Interviewer: The target is a Rieske domain-containing protein from Chloroflexota: MTIDVPPVPAPFPAGLAAPGSETGAWTSLLDVEALAPGAMCRVSRGELDLLLAWTDAGIVVTDDRCPHMSAPLSIGMLAGCVVACPLHEGRFDLCSGDPVRMPTTGGLDPDGVYHPTWSPSGGDPKVDPPGKKAEARRLTRVRRIRFYPVRIVAGSTRGNGARGVIEARLPTPAG

The starting nanobody, numbered sequentially along its chain, is: DVQLQASGGGSVQAGGSLRLSCVASQNISDLDMLGWYRQVPGSQRERVALIWKEEIAYAGSVEGRFTISRDNAKNSIYLQMNNLKPEDSAVYYCRAGLTRPYWGQGTQVTVSS

Designer: All structures and binding effects here are computed estimates, untested by experiment.

Interviewer: What does Trp52→Phe + Thr99→Asn do to the binder?

Designer: The mutant is predicted to bind more weakly. In the parent sequence, Trp52 in CDR2 rests against the target's Ala71, Pro72 and Leu87, and Thr99 in CDR3 hydrogen-bonds to its Arg42. The mutant cannot be placed reliably, so its contacts are unknown. The smaller ring may cover that loop surface less well.

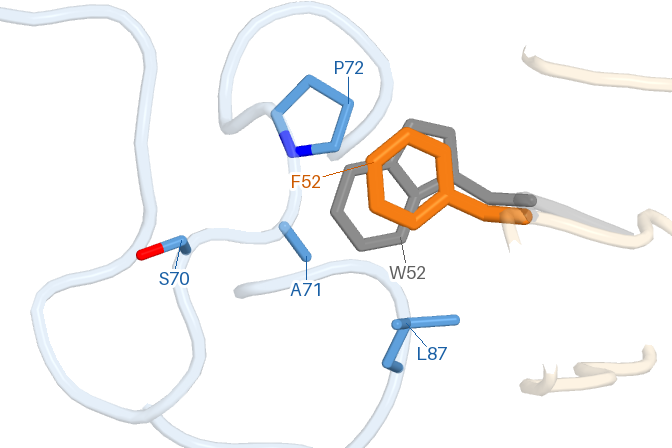
Trp52→Phe near target Ser70, Ala71, Pro72 and Leu87, with the old side chain gray, the new one orange and target residues blue. The close-ups each come from a single predicted structure, whose polar contacts are dashed; the text goes by what most predictions agree on, which may be fewer bonds.

Interviewer: And Leu50→Asp + Glu55→Asp?

Designer: The modelled interaction gets much weaker, with no dependable binding geometry. These CDR2 residues originally touch the target's Ile75 and Leu87, respectively. A charge beside greasy Ile75 is probably costly, and shortening residue 55 removes carbon that could meet Leu87.

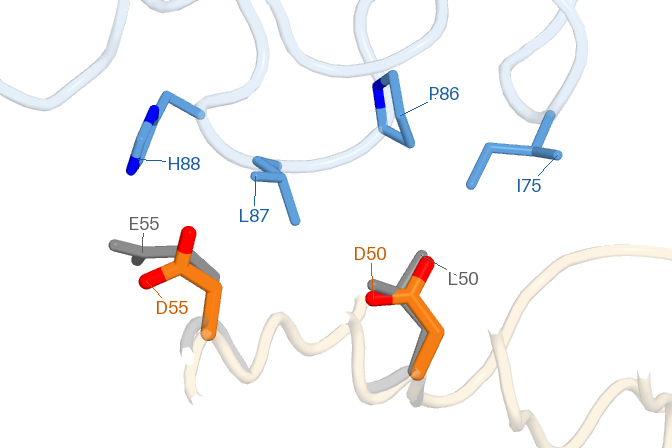
Leu50→Asp + Glu55→Asp, overlaid on the parent's pose, near target Ile75, Pro86, Leu87 and His88.

Interviewer: What about Trp52→Tyr + Leu98→His?

Designer: The modelled interface deteriorates sharply, and the docking becomes uncertain. Besides shrinking the ring at 52, this replaces a CDR3 leucine lying against the target's Arg42, Pro72 and Ile75. Both new side chains are more polar, which may suit this largely nonpolar patch poorly.

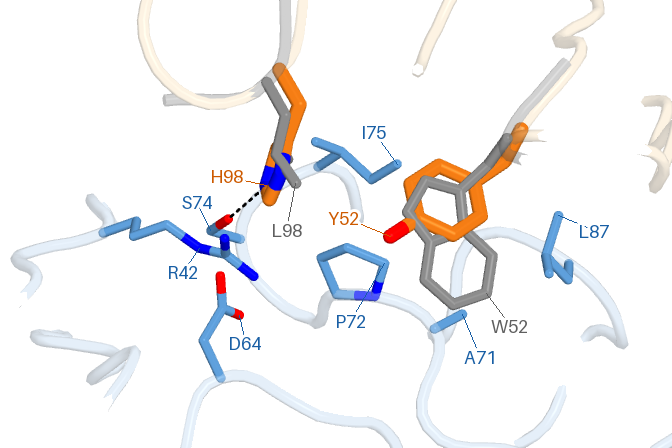
Trp52→Tyr + Leu98→His near target Arg42, Ala71, Pro72, Ile75 and Leu87.

Interviewer: How does Leu50→Phe fare?

Designer: It is predicted to bind more tightly and becomes the parent sequence. The ring keeps the contact with target Ile75 and reaches Pro86, plausibly covering more hydrophobic surface. The binder's Arg47 gains a hydrogen bond to the Ile75 backbone, and its Thr99 one to target Ser44, although its Trp52 and Ala57 ease away from Leu87.

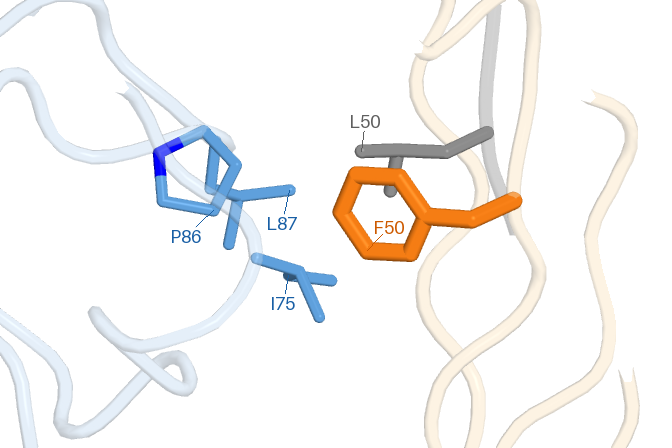
Leu50→Phe beside target Ile75, Pro86 and Leu87.

Interviewer: What happens with Trp52→Phe + Leu98→Phe?

Designer: Predicted binding is far weaker, and no trustworthy arrangement emerges. The parent's Trp52 now lies along target Ser70, Ala71 and Pro72, with its Leu98 against Arg42 and Pro72. Shrinking one neighbor of Pro72 while enlarging the other may spoil the fit around it.

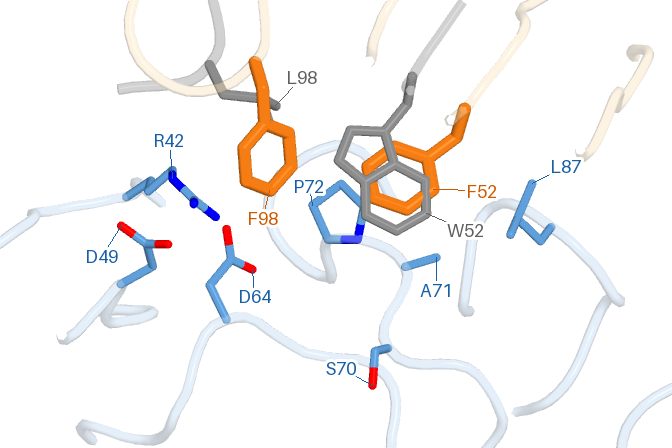
Trp52→Phe + Leu98→Phe near target Arg42, Ser70, Ala71, Pro72 and Leu87.

Interviewer: And Trp52→Phe + Thr99→Asn, now alongside Phe50?

Designer: The modelled interaction gets much weaker. The pair alters both the ring on the target's Ser70–Pro72 loop and the hydroxyl-bearing residue that bonds to its Arg42 and Ser44. With the mutant's position unresolved, I cannot separate their effects.

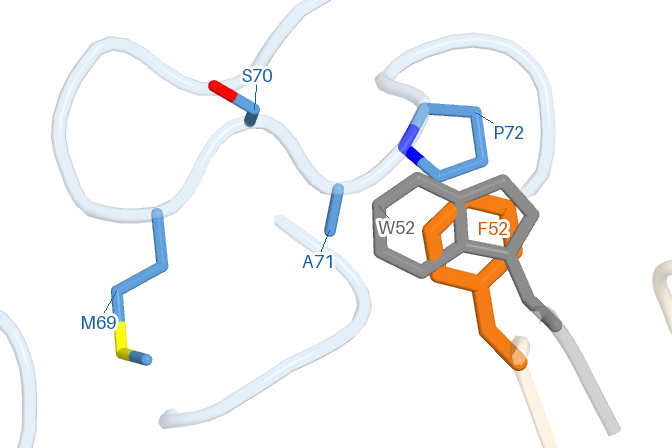
Trp52→Phe beside target Met69, Ser70, Ala71 and Pro72.

Interviewer: What about Arg95→Phe + Leu98→Phe in CDR3?

Designer: The modelled interface deteriorates badly, leaving no credible docking. The parent's Arg95 only grazes target Ile75, while its Leu98 meets Arg42 and Pro72. Two rigid rings may crowd this region or reshape the binder's loop.

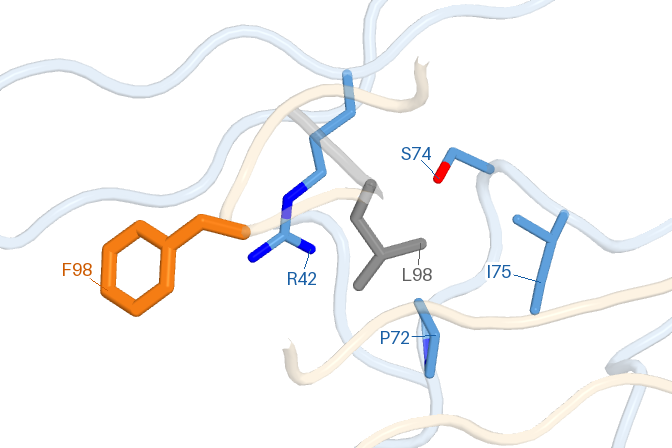
Leu98→Phe, overlaid on the parent's pose, near target Arg42, Pro72, Ser74 and Ile75.

Interviewer: How about Asp32→Tyr + Trp52→Met?

Designer: This mutant is expected to bind far more weakly, and its placement is unreliable. Asp32 in CDR1 has no lasting target contact to lose. That points tentatively to residue 52, where flexible methionine cannot reproduce tryptophan's broad, flat face.

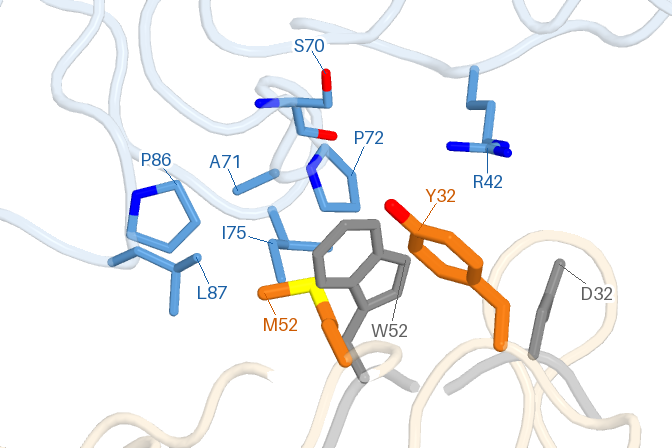
Asp32→Tyr + Trp52→Met near target Arg42, Ser70, Ala71, Pro72 and Leu87.

Interviewer: What does Glu55→Gln + Ile56→Leu do?

Designer: The modelled interaction gets weaker. Residue 55 still leans on target Leu87 and residue 56 still brushes it, but the binder's Thr99 loses its bond to Ser44. Removing the negative charge may matter, though the local contacts don't explain the decline.

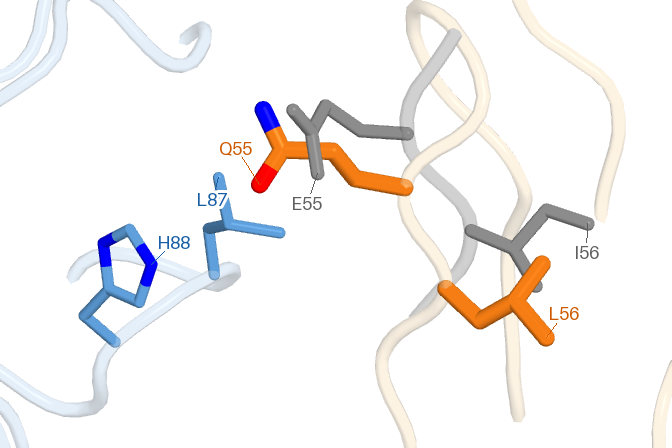
Glu55→Gln + Ile56→Leu near target Leu87 and His88.

Interviewer: And Met33→Leu + Ile56→Trp?

Designer: Predicted binding is essentially unchanged, so the parent sequence stays. In CDR1, Leu33 sits firmly against target Ile75, which methionine only skims, while Trp56 remains marginal to Leu87. The binder's Phe50, Trp52 and Ala57 settle onto Leu87, but its Thr99 lets go of Ser44. The added contacts bring no net gain.

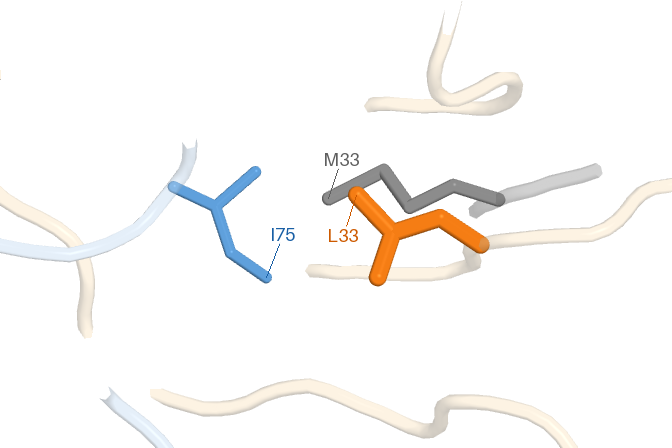
Met33→Leu beside target Ile75.

Interviewer: What about Phe50→Met + Thr99→Gly?

Designer: The modelled interface deteriorates greatly, with no well-defined complex. The ring against target Ile75 and Pro86 gives way to a flexible chain, and glycine has no side chain to offer Arg42 or Ser44. Glycine may also loosen CDR3.

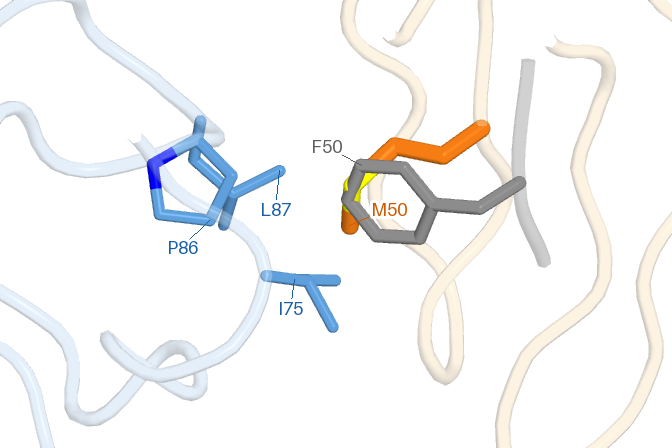
Phe50→Met near target Ile75, Pro86 and Leu87.

Interviewer: How does Phe50→Trp + Ala57→Leu turn out?

Designer: It is predicted to bind much more weakly, without a convincing orientation. The parent's Phe50 already touches target Pro86, and its Ala57 lies at the edge of Pro86 and Leu87. Enlarging both probably overfills that space.

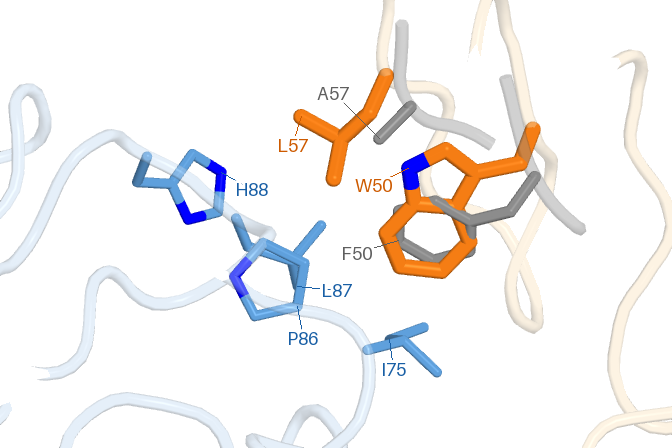
Phe50→Trp + Ala57→Leu near target Ile75, Pro86, Leu87 and His88.

Interviewer: And Met33→Leu + Arg100→Lys?

Designer: The modelled interaction gets stronger, making this the parent sequence. Leu33 again closes onto target Ile75. The binder's Phe50 and Trp52 gain contact with Leu87, and its Glu55 forms a salt bridge with Arg137, though Thr99 loses Ser44. Neither arginine nor lysine at CDR3 position 100 engages the target steadily. Since Leu33 gives no net gain alongside Trp56, the credit belongs to this combination.

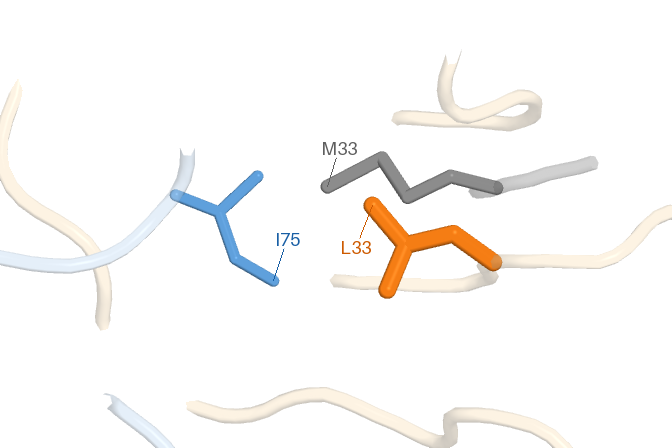
Met33→Leu next to target Ile75.

Interviewer: What happens with Arg95→Leu + Thr99→Asn?

Designer: Predicted binding gets weaker. Asn99 keeps the hydrogen bond to target Arg42 and adds Ser44, but residue 95 loses its faint touch on Ile75, and the binder's Glu55 parts from Arg137. Losing that salt bridge may outweigh the new bond.

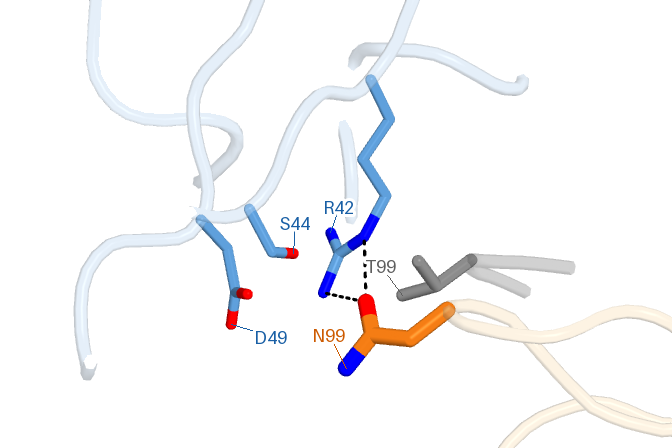
Thr99→Asn near target Arg42, Ser44 and Asp49.

Interviewer: And Phe50→Leu + Arg95→Leu?

Designer: The modelled interface improves, and both mutations are kept. The binder shifts: Leu50 holds target Ile75 and Pro86 but releases Leu87, while Leu95, like the arginine, only skims Ile75. The binder's Leu33 reaches Pro72, and its framework Tyr37 lies against Ile75 and hydrogen-bonds to its backbone, a bond Arg47 gives up. Binder Leu98 leaves Arg42 and Pro72.

Each mutation reverses an earlier lesson: Phe beats Leu at 50 in the starting sequence, and Leu95 fares worse when paired with Asn99. Together, the smaller side chains may allow a different seating.

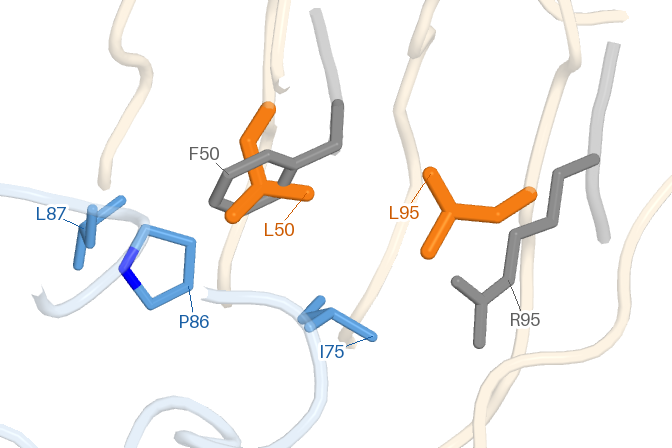
Phe50→Leu + Arg95→Leu near target Ile75, Pro86 and Leu87.

Interviewer: Which design comes out best overall?

Designer: That one, carrying Met33→Leu + Arg95→Leu + Arg100→Lys, with position 50 back to leucine. It is predicted to bind far more tightly than the start, through a confidently modelled interface: DVQLQASGGGSVQAGGSLRLSCVASQNISDLDLLGWYRQVPGSQRERVALIWKEEIAYAGSVEGRFTISRDNAKNSIYLQMNNLKPEDSAVYYCLAGLTKPYWGQGTQVTVSS

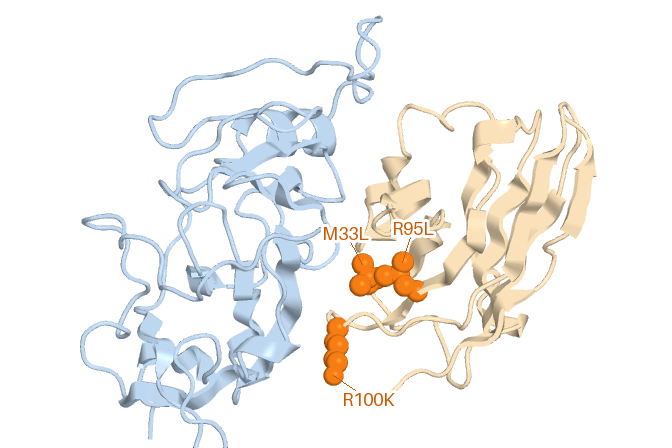
The whole final complex, with the target pale blue, the binder pale orange and side chains differing from the start as orange spheres.

Interviewer: So what does this target want from a binder?

Designer: The predictions favor a closely fitted hydrophobic center. Target Ile75 is surrounded by the binder's Leu33, Tyr37, Leu50 and Pro101. Position 50 takes leucine or phenylalanine, depending on its neighbors, and small Ala57 fits against target Leu87. Binder Trp52 spans Ser70–Pro72 and Leu87 and hydrogen-bonds to the Met69 backbone. Every mutant replacing it fares worse, though each carries a second mutation.

Around that center, they favor matched polar partners. Binder Glu55 pairs with target Arg137 and hydrogen-bonds to His88. Framework Arg47 pairs with target Glu89 and bonds to the backbone of Pro86 and Leu87, while framework Gln44 touches Met77. Target Arg42 hydrogen-bonds to the binder's Thr99 and rests against its Lys100.

Judging from paired mutations, the predictions disfavor a negative charge at binder position 50, enlarging 50 and 57 together, rings at 98, shortening or neutralizing Glu55, and glycine or asparagine at 99.